# Side-chain requirements for a minibinder against a Streptomyces response regulator

A binder at this site must reconcile different kinds of chemistry: apolar helical surfaces, a glycine-rich loop that offers mainly backbone, and positively charged arginines. The target is a DNA-binding response regulator from Streptomyces, possibly one domain of it, and the binder is a helical protein of 74 residues. All structures are computed, and every verdict on binding rests on a prediction of interface quality rather than a measurement.

Target sequence: MGQTSSGWLVPHRPCGAPPADEPGARVRILLAEDRDVYREGLFVLLSEIANAEVVGTAVDRKELVHQSTRLSPDVVVAGTSLVLPDGLPALSRLPEAVSGNTVMAAERDTDELLSAALAAGVHGYVPLSSPREDFDAAIQAVAAGGGFLPTHVTRRLVRNFHLVPRRTDRPAELELLSEREQQVFLLVGDGRSNREIARTLRVSEATVKSHVSRVLAKLELRDRVHAAQLVWRLGLGSPSLLPQT

Starting binder: SPRKRRLRREHNRLVAELFTALERNRDAYDRLMAVIRAGKVGTPEWERERAEYQRRFAKAEQAADDIEAFRKAN

Structure prediction before any mutation:
């Protein structure tokens, strides 16, 4: 019950970290963005924030976990691809090490992206089109253990929160699968062919076939039809879970 | 500064209250949908759950308004 149902943007601080709002303290930021131009632009923007400093960068999730552990940042500022790999909201969970202190720098501002970001566990959400003041406010709020949404985003969220997946409803079956296998499993549930899945995930059809076989084996499923049925039985087969590029 | 720290704590409290209200509204929505799926539209149970959902929605709207007002005042 407790934290799992009501943990969205509820105050959470990294264990052992002092509050960043102490006099003289600078907020320590880890910048996580895989695209060079966006990372360089965000680096400049964040470096201009008074009483904050970028103490490291990360270009993928493995590096994000490593640098977060090593540097103990007060806040992680993460680009879309680090929060929502491959655009599959049902699979988009931030690593536990950064789930309480991440601000998403969102390149687009849509209800689908907002819903996916919250389901992934961000505590701040700031579109790149936002004024610098919103980035400063988000960083200060999240560093102090709170959360941040721009005002217009907050109003949209009130109308649509019932569509945001509960973070505590993630089926245990997904924990048995690798990240790639989870992606394949969900797309099978959407009725996609191996060719369509390969195009979506930018891998070969042979690779998709291998992932399907591993999913079937790990979940003890007889065939692809049963895998698709399981996706729907677990509540994962919603069109709102399929914003793919 | 002591004023800035107080303002940050109040802002954090208002955001936390928003998400509490949002979660309660979603719970009420889920109960209403369960009543609808059970084929109970038009029953007294359906009327009660619909009214509760509407009440929770209004509370979530108020929580969002409170944040906006706080930001405008500060």
């Amino acid at each position: 019950m407790g934290q799992t149902s009501s943990g969205w943007l509820v105050p959470h601080r990294p264990c052992g970290a002092p509050p960043a709002d102490e006099p003289g303290a600078r907020v320590r930021i880890l910048l996580a963005e895989d695209r060079d131009v966006y990372r360089e632009g965000l680096f400049v923007l964040l470096s201009e924030i008074a009483n904050a400093e970028v103490v490291g960068t990360a270009v993928d999730r493995k590096e994000l976990v490593h640098q977060s552990t090593r540097l103990s940042p007060d806040v992680v500022v993460a680009g879309t691809s680090l929060v929502l790999p491959d655009g599959l909201p049902a699979l988009s969970r931030l690593p536990e090490a950064v789930s309480g202190n991440t601000v998403m720098a969102a390149e687009r501002d849509t209800d689908e992206l907002l819903s996916a970001a919250l389901a992934a566990g961000v505590h701040g959400y700031v579109p790149l089109s936002s004024p610098r003041e919103d980035f400063d406010a988000a960083i200060q709020a999240v560093a102090a253990g709170g959360g941040f949404l721009p005002t217009h985003v907050t109003r949209r969220l009130v109308r649509n929160f019932h569509l945001v997946p509960r973070r505590t409803d993630r089926p245990a079956e997904l924990e048995l699968l690798s990240e790639r296998e989870q992606q394949v499993f969900l797309l099978v549930g959407d009725g996609r062919s191996n060719r369509e899945i390969a195009r979506t995930l930018r891998v070969s059809e042979a690779t998709v076939k291998s992932h399907v076989s591993r999913v079937l084996a790990k979940l003890e499923l007889r065939d692809r039809v049963h895998a698709a049925q399981l996706v729907w039985r677990l509540g994962l087969g919603s069109p709102s879970l399929l914003p793919q590029t | 500064s002591p004023r800035k720290r107080r303002l940050r704590r109040e802002h954090n409290r208002l955001v936390a209250e928003l998400f509490t209200a949002l979660e309660r509204n979603r719970d009420a929505y889920d109960r209403l949908m369960a009543v609808i799926r059970a084929g109970k539209v038009g029953t007294p149970e359906w009327e009660r759950e619909r009214a509760e959902y509407q009440r929770r929605f209004a509370k979530a709207e108020q929580a969002a308004d409170d944040i906006e007002a706080f930001r405008k005042a500060n």

Initially, the binder's first helix runs from target G146 past L157 and F161 to R166, while its second helix meets target F148, T151, R155 and V158. Each variant is made from, and compared with, the best design so far, called the parent sequence.

## 1. H11W

H11W is predicted to be advantageous. In the first helix, the histidine only grazes target A141, G147 and F148, whereas tryptophan lies against H123, G147, F148 and L149. The larger indole plausibly covers more of this loop surface. The pose also shifts: binder K4 gains a hydrogen bond to the backbone of target A143, while binder R5 and R8 leave target D21. This variant becomes the parent sequence.

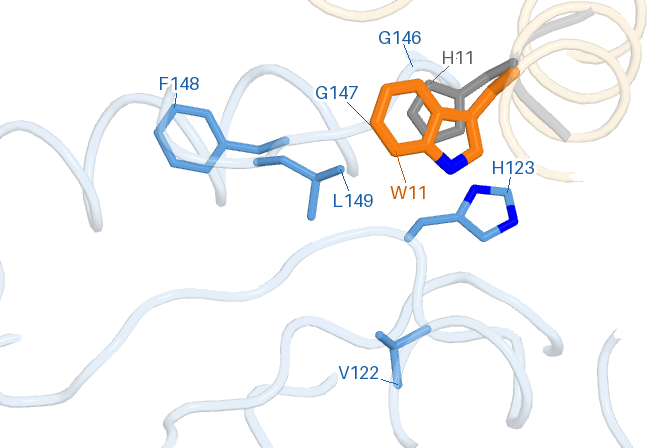
H11W near target H123, G147, F148 and L149, with the old binder laid onto the new pose; the old side chain is gray, the new one orange and target residues blue. Only one of the repeated predictions is pictured each time, with dashes for its possible hydrogen bonds; the discussion ignores those that don't recur across predictions.

## 2. W11V+V15A+D65Y+E68A

Predicted affinity falls sharply with W11V+V15A+D65Y+E68A. The binder gives up the indole at position 11, a marginal contact from V15 to target L118, the salt bridge from D65 to target R155 and the hydrogen bond from E68 to target T151. No reliable pose emerges, and the loss cannot be assigned to any one mutation.

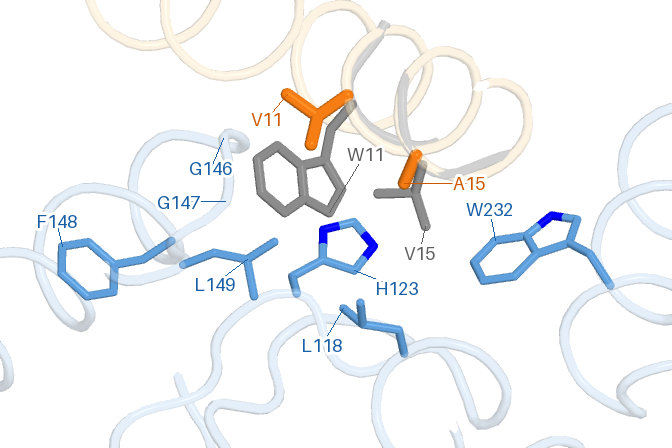
W11V and V15A near target L118, H123 and F148, with the variant laid onto the earlier design's pose.

## 3. R5P

R5P is predicted to be tolerated, with no clear gain. Neither residue touches the target consistently. Proline usually disrupts helices, but may cost little this close to the N-terminus. The parent sequence is retained.

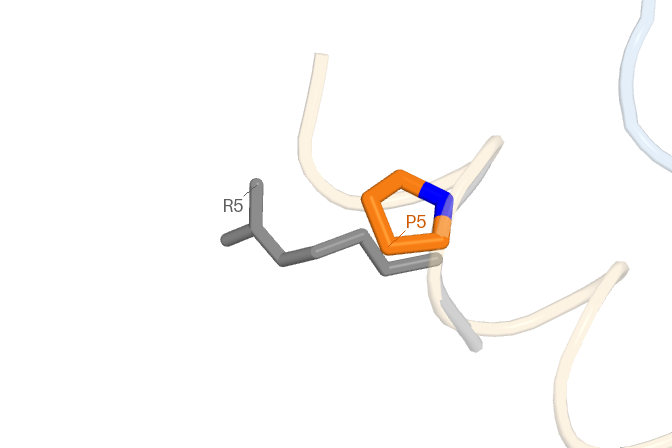
R5P, with no target residue close enough to be drawn.

## 4. R26K

R26K is computed to be strongly unfavorable. The first-helix arginine rests against target F161, H162 and R166, despite the latter's like charge, and hydrogen-bonds to the V164 backbone. Lysine retains only F161, and the pose shifts. Since charge is conserved, the reach and flat, hydrogen-bonding guanidinium group of arginine are probably what matter.

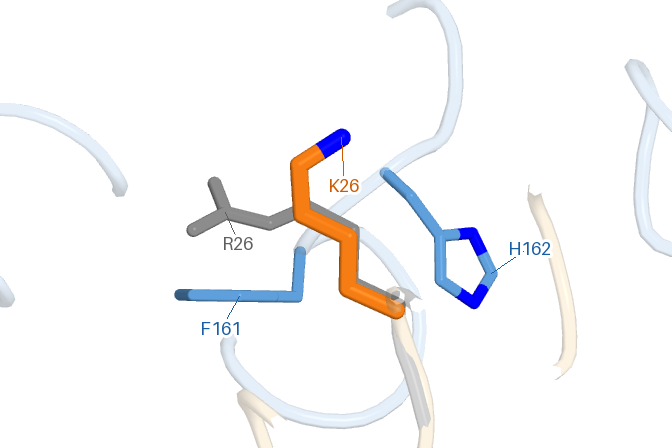
R26K beside target F161 and H162, with the old binder laid onto the new pose.

## 5. R26V

With R26V, predicted affinity decreases. Valine still touches target F161, H162 and R166, but cannot hydrogen-bond to V164. Keeping those contacts may explain why it fares less badly than lysine, although it does not displace the parent sequence.

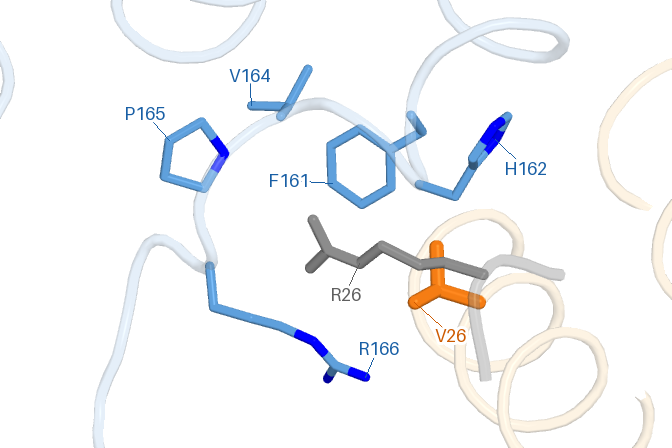
R26V among target F161, H162, V164 and R166.

## 6. K4R+L22S+Y29W+E68R

The combination K4R+L22S+Y29W+E68R is predicted to be severely damaging. In the parent sequence, K4 meets target A143 to G145, L22 sits against L157, V158 and F161, Y29 touches H162, and E68 bonds to T151. A small polar serine seems ill suited to the apolar patch around binder position 22, but without a dependable pose the cause remains unresolved.

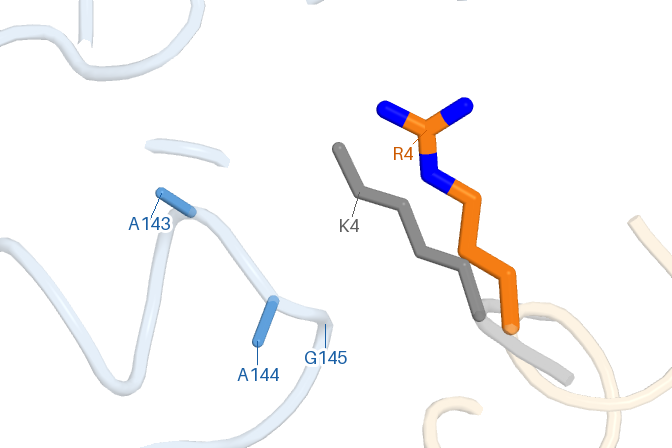
K4R near target A143, A144 and G145, with the variant laid onto the earlier design's pose.

## 7. R26E

Predicted affinity falls steeply with R26E. Glutamate might be expected to complement target R166, yet it touches only F161. The pose shifts, and binder D27 loses its salt bridge to R166. Like lysine and valine, glutamate lacks the bond to target V164, suggesting that geometry matters more here than charge.

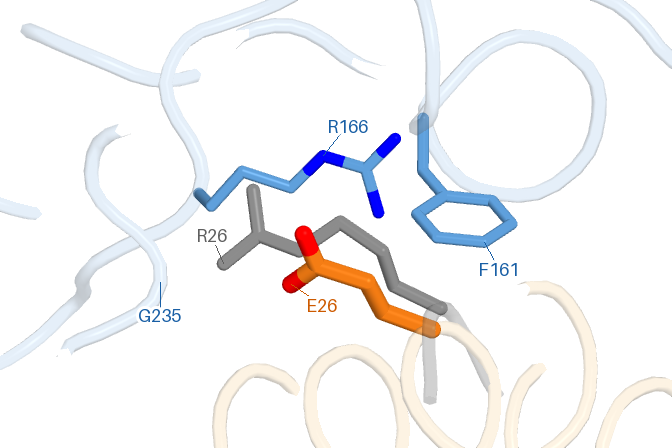
R26E with target F161 and R166, the old binder laid onto the new pose.

## 8. F19L

Predicted affinity rises with F19L. Midway along the first helix, phenylalanine contacts target S115, L118 and A119; leucine keeps the latter two. Binder V15 now settles against target L118, and binder R8 exchanges a hydrogen bond to target N101 for one to the G100 backbone. The smaller side chain may let the helix seat more closely. F19L joins H11W in the parent sequence.

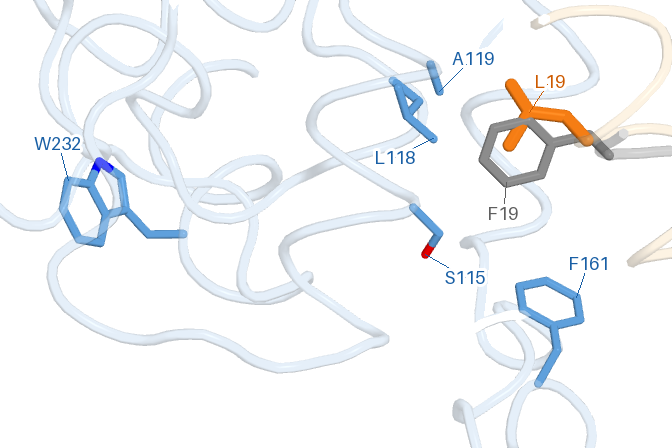
F19L beside target S115, L118 and A119.

## 9. L19A+L22Y+Y29H+D30R

L19A+L22Y+Y29H+D30R is computed to be highly unfavorable. The binder adopts a different pose. A19 loses target L118 and A119, Y22 touches T154, L157 and V158 but not F161, and H29 moves from H162 to A137, A141 and F148. R30 forfeits the aspartate's salt bridge to target R166. Lost apolar contact and charge pairing may both contribute, and the variant is discarded.

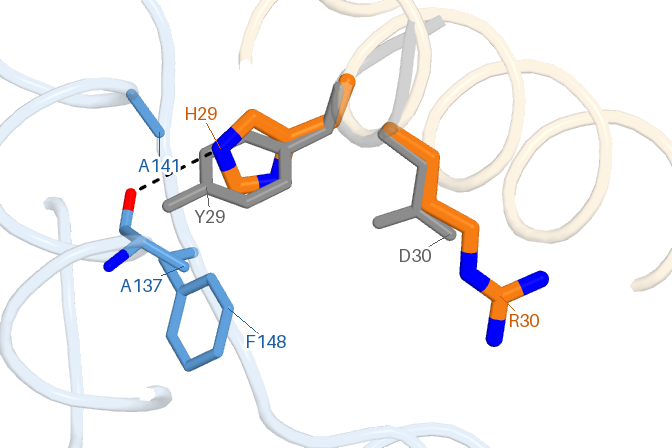
Y29H and D30R with target A137, A141 and F148, the old binder laid onto the new pose.

## 10. N12D

N12D leaves predicted affinity essentially unchanged. Both asparagine and the similarly shaped aspartate hydrogen-bond from the first helix to target H123, so the added charge appears immaterial. The parent sequence keeps N12.

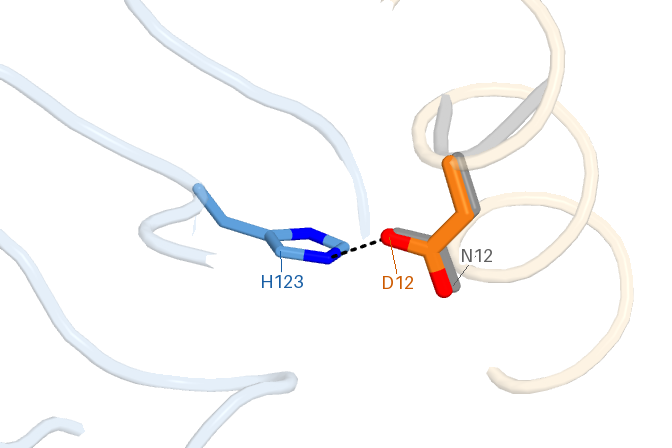
N12D beside target H123.

## 11. A64G

A64G is computed to be neutral and is not adopted. This second-helix alanine only brushes target T154 and V158, and glycine stays marginally near T154. Binder W11 loses target F148 and binder E68 loses target T151, apparently at little cost.

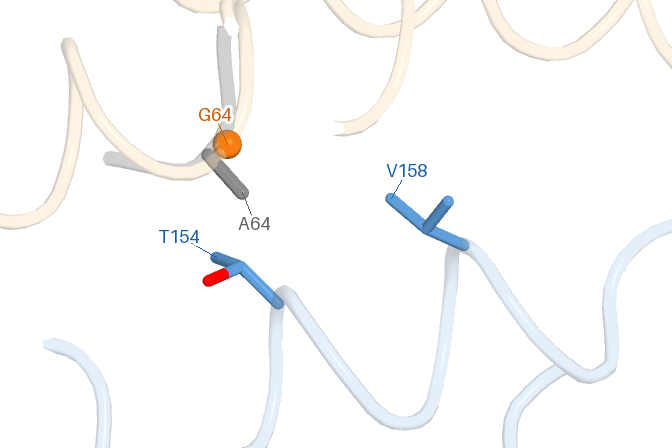
A64G near target T154 and V158.

## 12. R8T+W11M+L22V+E68L

For R8T+W11M+L22V+E68L, predicted affinity decreases drastically. In the parent sequence, R8 bonds to the backbones of target G100 and G145, W11 covers H123 and G147 to L149, L22 occupies the patch at L157, V158 and F161, and E68 bonds to T151. Smaller side chains at the first three positions could leave gaps, but no trustworthy pose is available to test this.

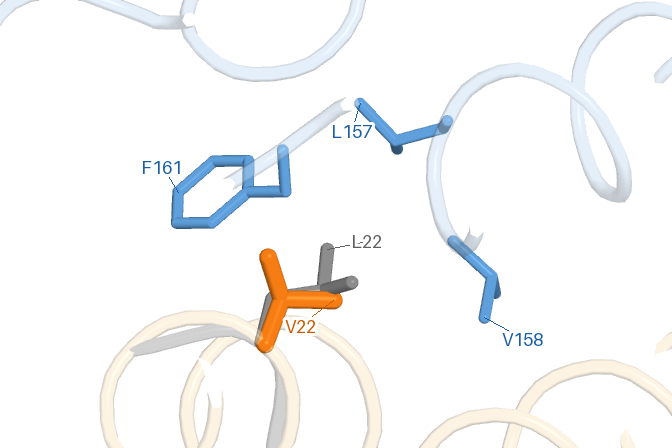
L22V near target L157, V158 and F161, with the variant laid onto the earlier design's pose.

## 13. D27Q

D27Q is predicted to be damaging. The first-helix aspartate forms a salt bridge with target R166, while neutral glutamine makes no persistent contact. Binder E23 also loses target F161. The missing charge pair is a likely cause, and D27 stays in the parent sequence.

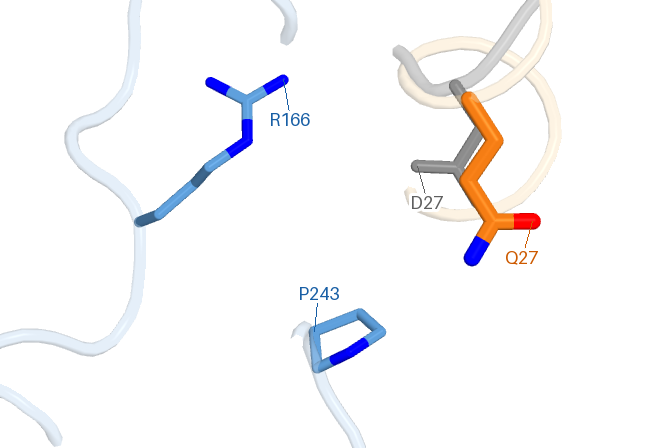
D27Q with target R166 and P243.

## 14. K4R

On its own, K4R is predicted to be tolerated, without benefit. Arginine keeps contact with target A144 and G145 but drops lysine's hydrogen bond to the A143 backbone, which therefore seems dispensable. The mutation is not carried forward, and is unlikely by itself to explain variant 6.

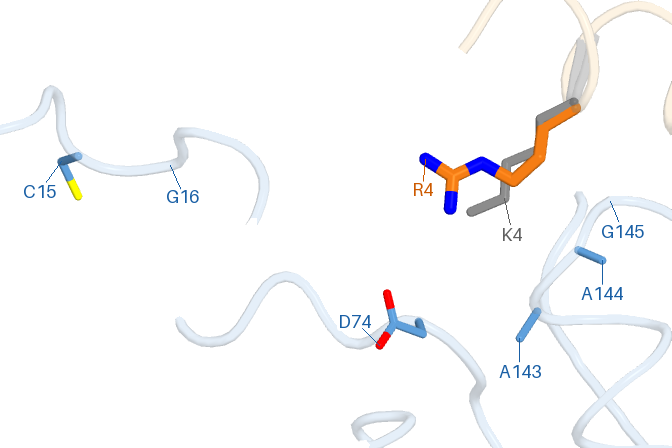
K4R near target A143, A144 and G145.

## 15. N12D+D27Y+E61M+R71Q

Predicted affinity increases with N12D+D27Y+E61M+R71Q. D12 keeps the hydrogen bond to target H123, while Y27 gives up the R166 salt bridge and finds no stable partner. In the second helix, E61 scarcely reaches target V158, whereas the flexible, apolar M61 lies against both R155 and V158. Q71 retains target F148, adds L149 and trades arginine's hydrogen bond to T151 for one to the L149 backbone. Binder A64 also closes onto target T154 and R155.

N12D alone is neutral, so a better-seated second helix may outweigh the lost salt bridge, although no variant isolates the other mutations. All four are carried forward.

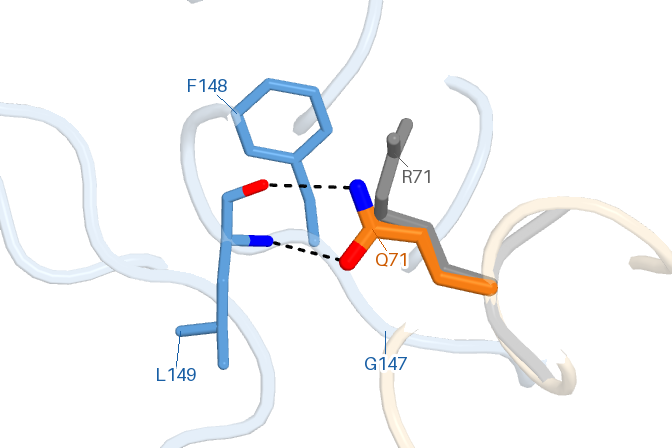
R71Q beside target G147, F148 and L149, with the old binder laid onto the new pose.

## What the predictions favor

The best design is H11W+N12D+F19L+D27Y+E61M+R71Q. It has a confidently modelled interface and is predicted to bind far better than the starting binder.

Final binder: SPRKRRLRREWDRLVAELLTALERNRYAYDRLMAVIRAGKVGTPEWERERAEYQRRFAKAMQAADDIEAFQKAN

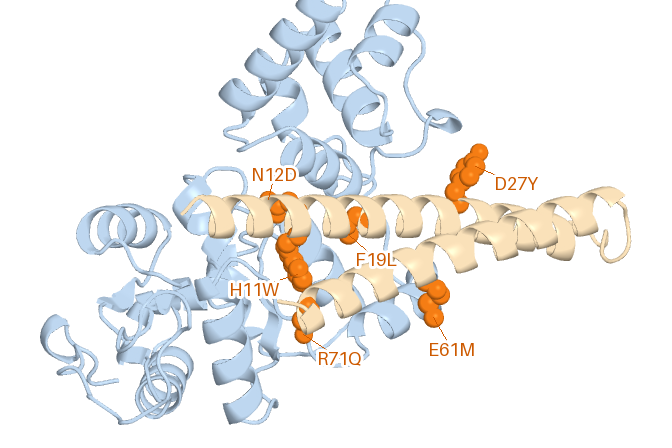
The final complex, with the target pale blue, the binder pale orange and side chains that differ from the start as orange spheres.

Single mutations give the clearest guidance. The predictions favor tryptophan over histidine at binder position 11, against target H123 and the G147 loop, and leucine over phenylalanine at position 19, against target L118 and A119. They favor arginine at position 26, where it reaches the backbone of target V164.

Other preferences are less certain because they are tested only in combination. These include binder L22 on target L157, V158 and F161, a long apolar residue at position 61 over target R155 and V158, and glutamine at 71 beside target L149. The same holds for the binder aspartates at 30 and 65, which pair with target R166 and R155. Binder positions 4, 5, 12 and 64 accept the single substitutions tried.

The predictions argue against lysine, valine or glutamate at binder position 26, and against removing the charge at 27 without compensating changes. Combinations that shrink W11 or replace L22 are also best avoided, since every one tried is computed to be strongly unfavorable.